Residue replacements in a minibinder against a peptidase A2 domain-containing protein

The target was a peptidase A2 domain-containing protein from Chloroflexota.

Target sequence: MFRGYFKSEGARRAPYLSCNIGFPDAPHLVTASVDLLVDTGAETTILARRVAENIGLDLATLPDGGTSTGIGGTTATRAVRADISVEDYSTTIWARVQESRHPIPSVLGRDFMANFALFIEERTGRVLFLDQTDVDRYGLATLGNP

Starting binder sequence: SSGRNTITFYQRVFVKDKDGKDKDKYKRVDLLIKFNKDTKEFKQFIRPEGSNEAIELTDEEYEKLFGVTKEKRLEIRDKFMKKFGLN

In silico complex, binder last:
């Protein structure tokens, strides 16, 4: 089990996860800590353009990622292999990078979240990522599986 | 607090495709459950594989799809919330 947190920025409170992100195809770039908005409506993980540029990622070298639809609407993206880690957990996914510089948050998508059961409560500020051991321990498997 | 007493649960689950051509095949769906601690109401949604749209289910549709009663879901949630002091 690992934890995210709620972030209050302006009029919004929303669940976030701090992740360490590296790029296996650009090993000269150092791993960076990125705050990702937890969005169950997002199919793929998407980095805001400014976040990717601050890390030093050169978008001109990235293949087309297609369009992505999320909180900020529909946007064109580039695709990048990303190593995402939180505590002792690590995975590699094909993340997206927004081409637009519109100031929307980087988003954690179902490509990451599908590996966990997710429990979110704003009042208590809880954002819990439950692995299979946690799911079994708390009997959560019977909510959606016989 | 100001109506933020709602719990969201997300899990990727597998359901049998009982009405499909291959009855032993499982479909992958995303399950989203929202529980309002003030009103005691559930809302439950599925997102089929490859869709960005969530479909709200009635309690009857949920039970038909997953084979799990509303009473059982309440029991499991309460057990989990009590474990974490989430009452």
């Amino acid at each position: 089990m690992f934890r995210g947190y709620f972030k209050s920025e302006g009029a919004r409170r929303a669940p976030y996860l701090s992740c360490n992100i590296g790029f296996p195809d650009a090993p000269h770039l150092v791993t960076a800590s990125v705050d990702l908005l937890v969005d169950t409506g997002a199919e793929t993980t998407i980095l805001a353009r400014r976040v990717a540029e601050n890390i030093g990622l050169d978008l001109a070298t990235l293949p087309d990622g297609g369009t992505s639809t999320g909180i900020g609407g529909t946007t064109a993206t580039r695709a990048v292999r990303a190593d995402i880690s939180v505590e002792d957990y690590s995975t590699t996914i094909w993340a997206r990078v927004q081409e637009s510089r519109h100031p929307i948050p980087s988003v954690l998508g179902r490509d990451f979240m599908a590996n966990f059961a997710l429990f979110i409560e704003e009042r208590t500020g809880r954002v819990l990522f439950l692995d299979q051991t946690d799911v079994d321990r708390y009997g959560l498997a019977t909510l959606g599986n016989p | 607090s100001s109506g933020r007493n709602t719990i969201t649960f997300y899990q990727r689950v597998f359901v049998k495709d009982k009405d499909g051509k291959d009855k032993d095949k499982y479909k992958r769906v995303d399950l989203l459950i929202k529980f309002n601690k003030d009103t005691k109401e559930f809302k439950q949604f599925i997102r089929p594989e490859g869709s960005n749209e969530a479909i709200e289910l009635t309690d009857e549709e949920y039970e038909k799809l997953f084979g799990v009663t509303k009473e059982k879901r309440l029991e499991i949630r309460d057990k989990f919330m009590k474990k974490f002091g989430l009452n």

All structures and effects on binding described here were computed, and none was measured.

The first variant, Y10W in strand 1 of the binder, was predicted to bind more tightly. Y10 had rested against target T40, R110, M113 and L118, with a backbone hydrogen bond to L118. Tryptophan kept these contacts and also reached target A114, suggesting that its larger ring covered this partly hydrophobic patch more fully. The variant became the working design.

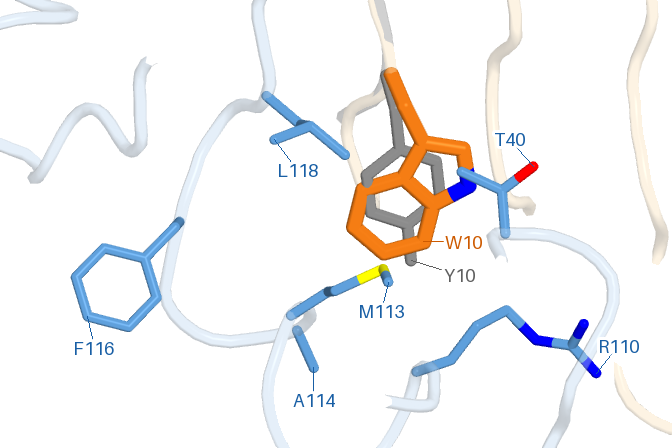
Y10W near target T40, R110, M113, A114 and L118, with the old side chain in gray, the new one in orange and target residues in blue. Dashes in these pictures mark polar contacts in a single prediction; only those that persist from model to model count as bonds in the text.

I7A, in the same strand, was predicted to be neutral and was not kept. Alanine still met target F119 and E121, so the bulk of isoleucine appeared dispensable.

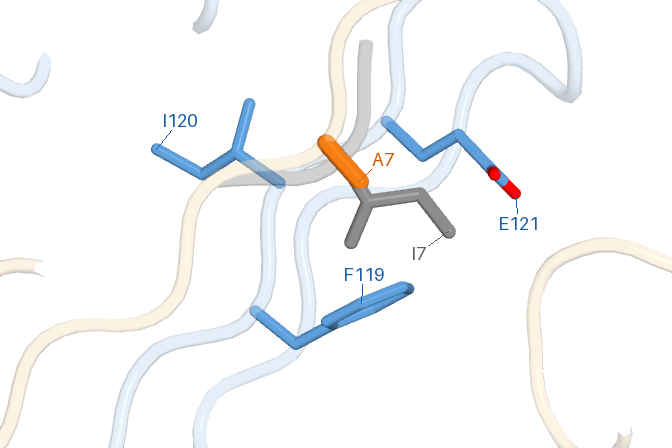
I7A beside target F119, I120 and E121.

Predicted affinity was unchanged by V15H, farther along strand 1. Valine had only grazed target G144, and histidine made no lasting contact, so V15 stayed.

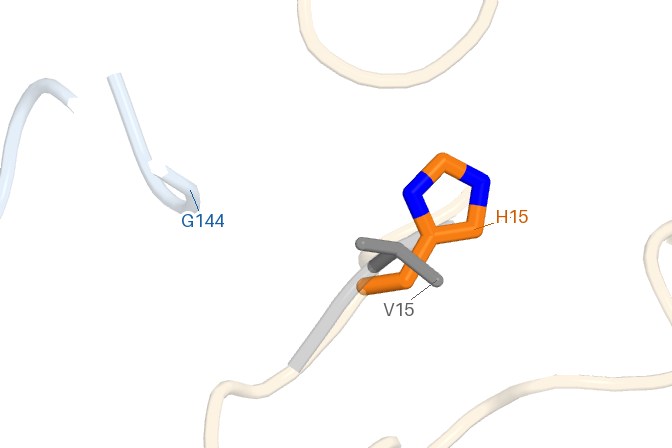
V15H near target G144.

The neighboring replacement F14K was strongly disfavored by the calculation and was discarded. F14 had only brushed target G144, N145 and P146, yet the lysine variant could not be placed reliably on the target. Such slight contacts did not explain so large an effect.

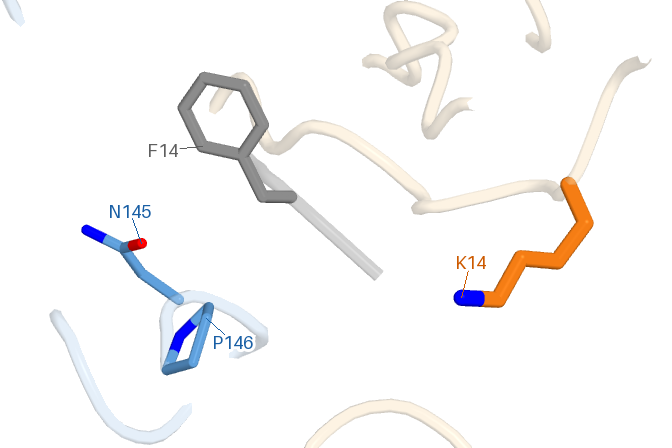
F14K overlaid on the working design's pose, with target N145 and P146.

F14E left predicted affinity about the same and was not adopted. Glutamate lightly touched target G144 and N145. The aromatic ring was therefore unnecessary, and the difficulty with lysine may have come from its positive charge.

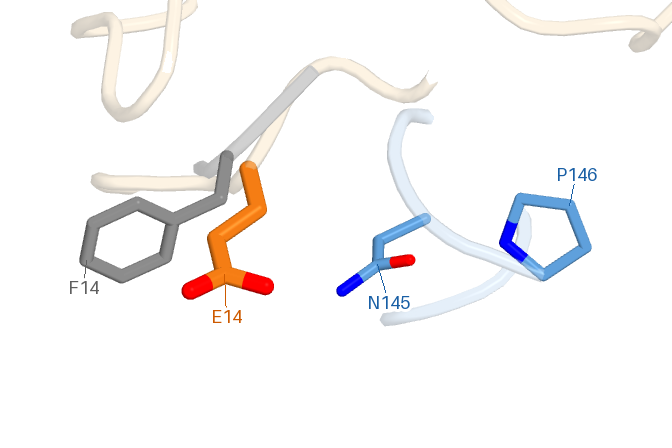
F14E beside target N145 and P146.

In strand 2, D30Y was predicted to be neutral. A salt bridge to target R110 gave way to tyrosine packing against that arginine. Binder R47 lost its packing there, while binder R12 no longer held a like charge nearby. These changes may have offset one another, and D30 was retained.

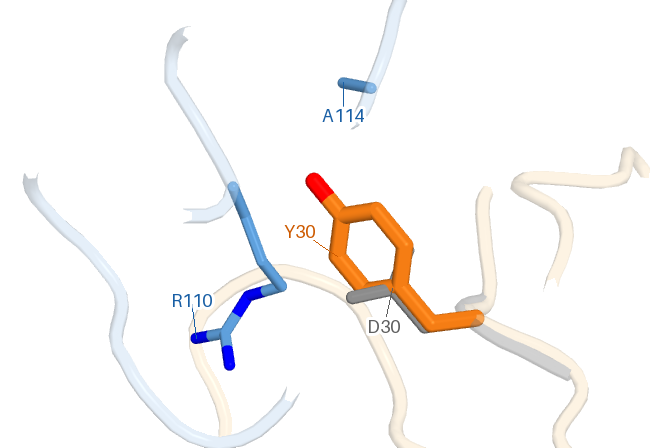
D30Y with target R110 and A114.

The calculation neither favored nor disfavored K79R in helix 2. Lysine had no persistent target contact, and arginine only skimmed target Y138 and G139. The working design was unchanged.

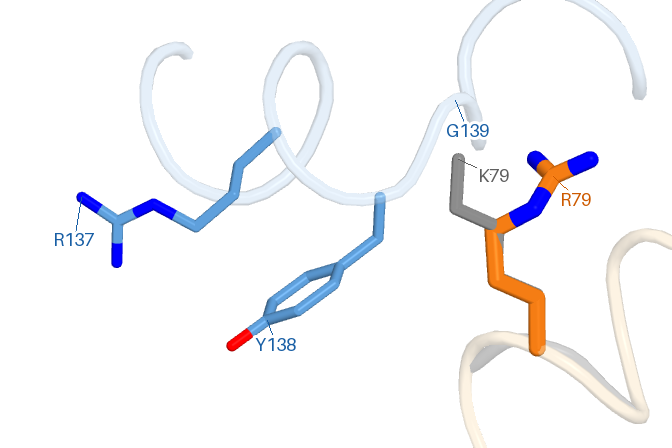
K79R near target R137, Y138 and G139.

The variant combining T6I in strand 1 with K83E in helix 2 was expected to be a stronger binder. T6 had made only glancing contacts, whereas I6 formed a backbone hydrogen bond with target E122, and binder R4 gained a salt bridge to the same residue. Position 83 lay against target Y138 before and after. Isoleucine suits extended backbones and may have steadied the strand pairing, but neither replacement was tested alone. Both were carried forward.

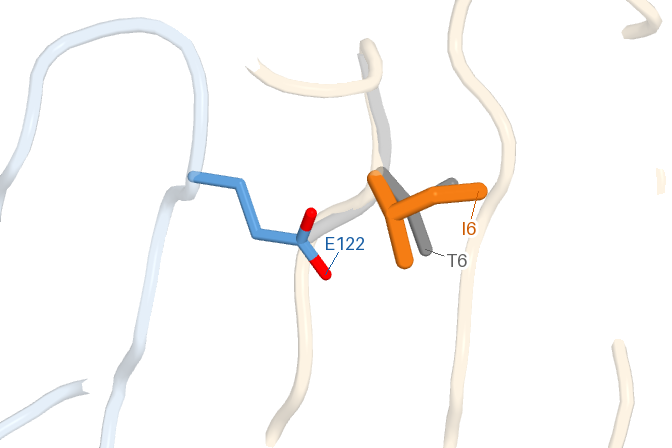
T6I beside target E122.

R4Y with I7K was predicted to bind far more weakly, and the pair was dropped. Binder loop residue R4 had formed a salt bridge with target E122 and a backbone hydrogen bond with target R123, while I7 had contacted target F119 and E121. The variant had no reliable bound arrangement. Losing the salt bridge or putting a charge beside F119 could each have been responsible.

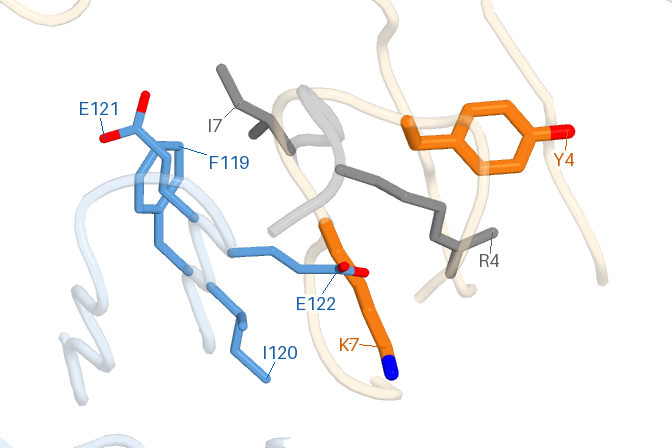
R4Y and I7K overlaid on the working design's pose, with target F119, I120, E121 and E122.

Together, F9I and V13H in strand 1 were predicted to be neutral. Position 9 exchanged contacts with target A117 and L140 for target F119. H13 reached target A141 and G144, where valine had lacked a stable contact, and binder Q11 gained a hydrogen bond to the backbone of target L140. Gains may have balanced losses, and neither replacement was kept.

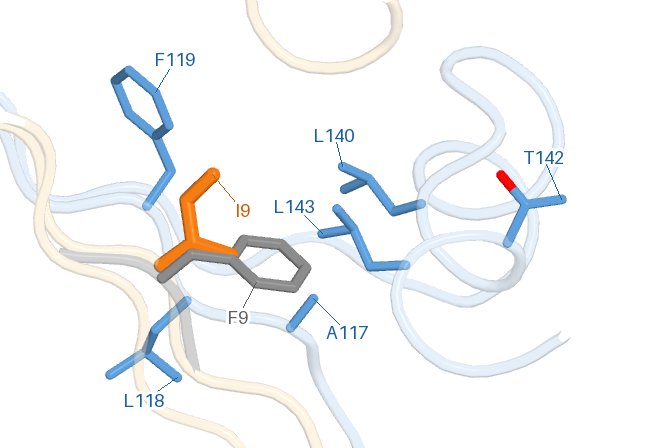
F9I among target A117, F119, L140 and L143.

Pairing F66L in helix 1 with F84W in helix 2 made no appreciable difference to predicted affinity. The smaller L66 largely withdrew from target L143. W84 kept target L128 and Y138, lost M1, and added F119, R126 and L130, but the backbone bond between binder I6 and target E122 disappeared. The broader aromatic contact brought no net benefit in this combination, which was set aside.

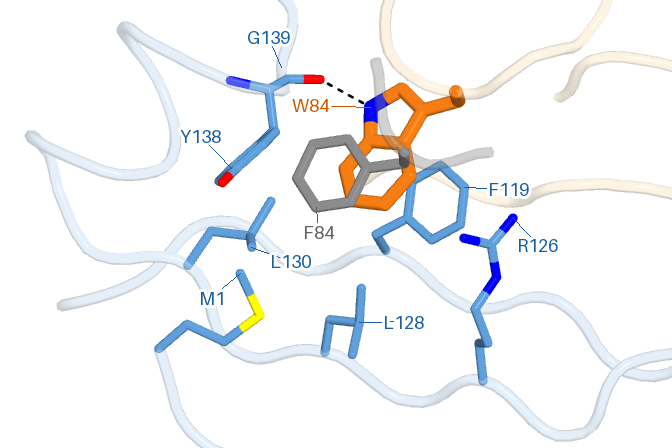
F84W among target M1, F119, R126, L128, L130 and Y138.

Predicted affinity was higher with R77L in helix 2. Arginine had no consistent target contact, and leucine only just reached target F119, while binder I76 gained packing against target L140 and binder S1 against target R123. Removing a charge near this hydrophobic surface may have helped the helix settle, although the direct contact was too slight to explain the result. R77L joined the working design.

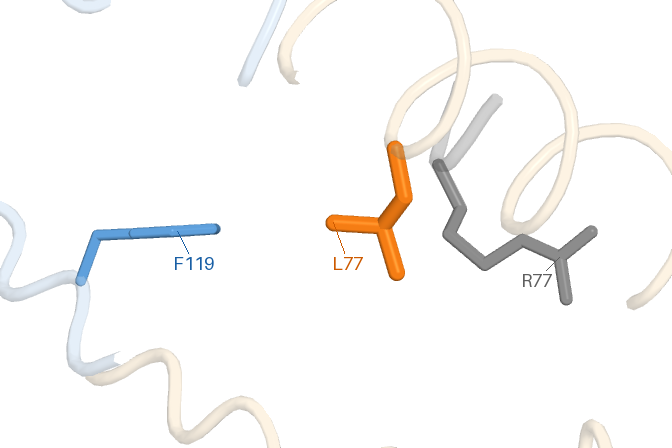
R77L near target F119.

F9L combined with L74D was predicted to be deleterious and was rejected. Like isoleucine earlier, L9 traded target A117 and L140 for F119. Position 74 in helix 2 had no sustained target contact in either form. Because the similar shift at position 9 had been tolerated alongside V13H, aspartate may have disturbed the binder's helix, though the two effects could not be separated.

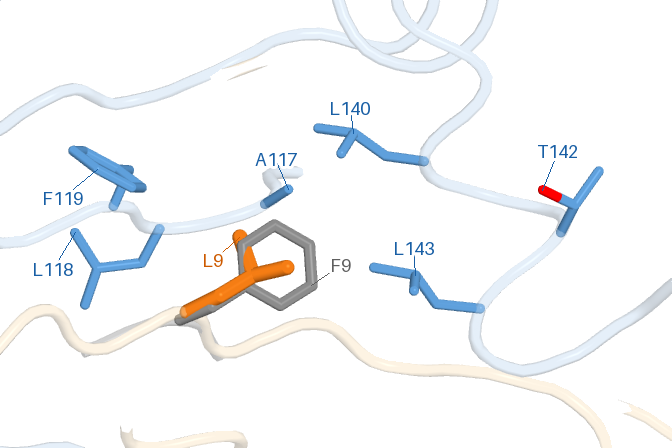
F9L among target A117, F119, L140 and L143.

A variant carrying Q11W in strand 1 and Y62Q in helix 1 was expected to be a weaker binder. W11 kept the contact with target A117 and added L140, and Q62 brushed target L143, which Y62 had not steadily contacted in the working design. These contacts did not account for the decline, and both replacements were discarded.

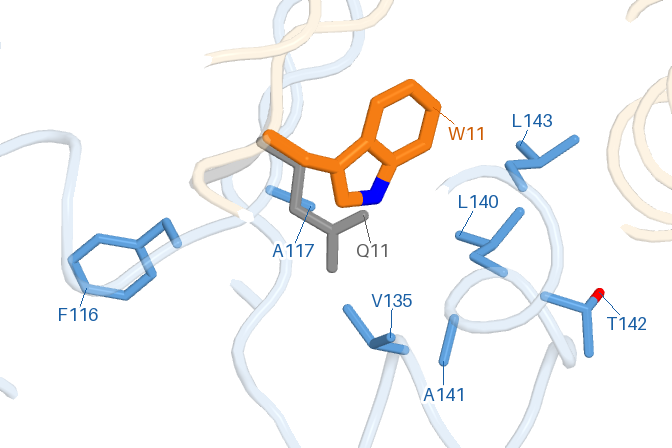
Q11W near target F116, A117, V135 and L140.

The loop replacement K37L was predicted to be neutral and was not retained. It removed a salt bridge to target E121, leaving only a faint contact, and binder N5 lost its packing against target R123. That salt bridge apparently contributed little.

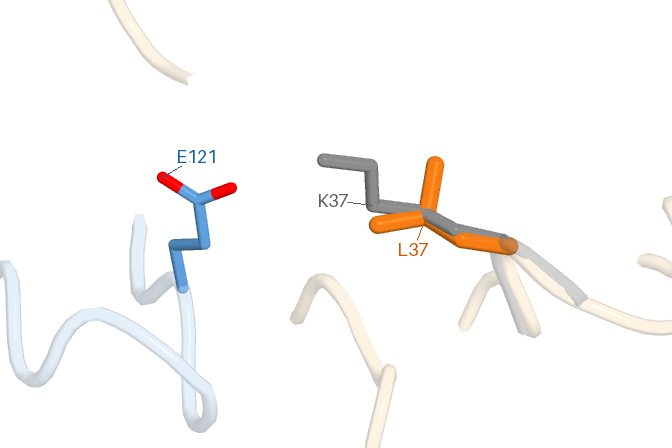
K37L beside target E121.

With E60K in helix 1, predicted affinity stayed level. Neither side chain engaged the target, consistent with a charge reversal outside the interface, and E60 remained.

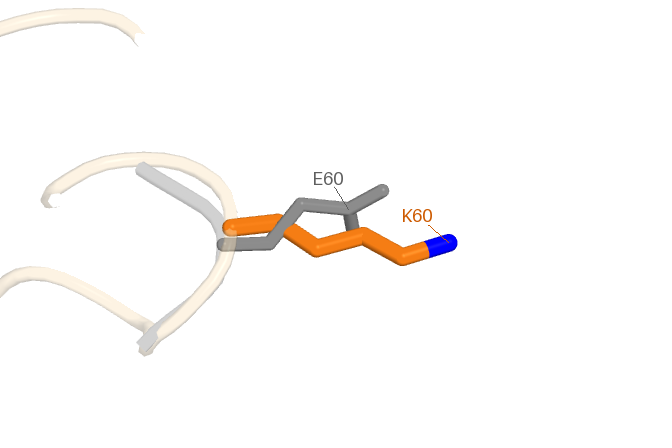
E60K, with no target residue close enough to be drawn.

V68N, in a binder loop, was neither favored nor disfavored by the calculation. Asparagine turned a marginal contact with target T142 into a hydrogen bond to its backbone, and binder V13 and I33 gained contacts with target G144 and L143, respectively. The new bond may have merely replaced bonds to water, and it was not carried forward.

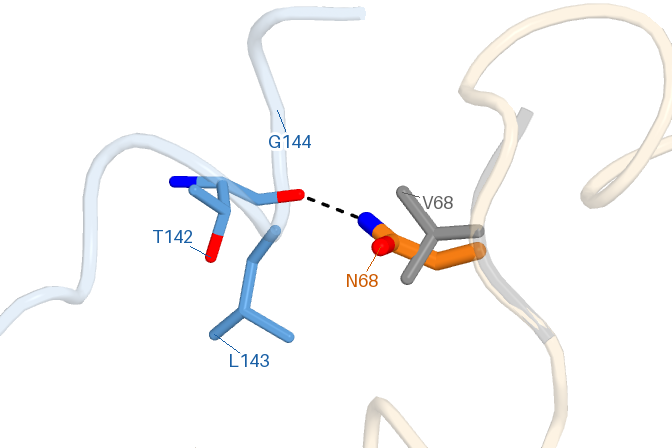
V68N near target T142, L143 and G144.

The best design overall carried T6I, Y10W, R77L and K83E. It was predicted to bind far more tightly than the starting design, and its interface was modelled with confidence.

Final binder sequence: SSGRNIITFWQRVFVKDKDGKDKDKYKRVDLLIKFNKDTKEFKQFIRPEGSNEAIELTDEEYEKLFGVTKEKRLEILDKFMKEFGLN

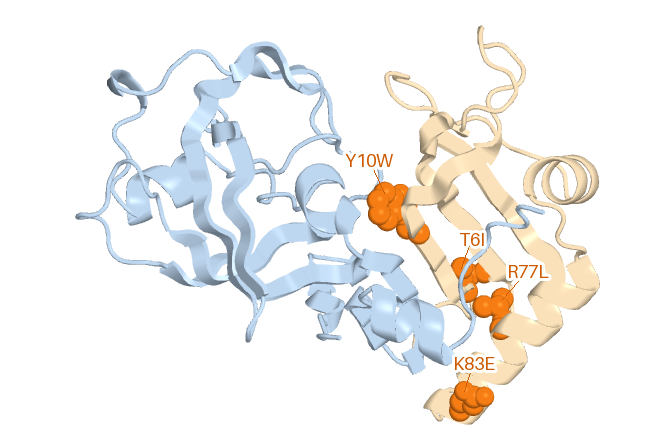
The final complex, with the target in pale blue, the binder in pale orange and the side chains that differ from the start as orange spheres.

The predictions favored a binder strand that paired through its backbone at positions 6, 8 and 10 with target E122, I120 and L118. Position 10 preferred tryptophan to tyrosine against target T40, R110, M113, A114 and L118, while position 7 accepted either isoleucine or alanine. The hydrophobic binder residues F9, I76, F80, F84 and L86 covered the target surface around F119, L128, Y138 and L140, and leucine was preferred to arginine at position 77 on its edge. Isoleucine at 6 and glutamate at 83 were supported only as a pair. Binder R4, D30 and K37 supplied charges complementary to target E122, R110 and E121, although D30 and K37 could be replaced without predicted loss.

The calculations argued against lysine at position 14 and against the combinations R4Y with I7K, F9L with L74D, and Q11W with Y62Q. Variants that added contacts with the end of the target chain, from A141 onward, brought no predicted gain.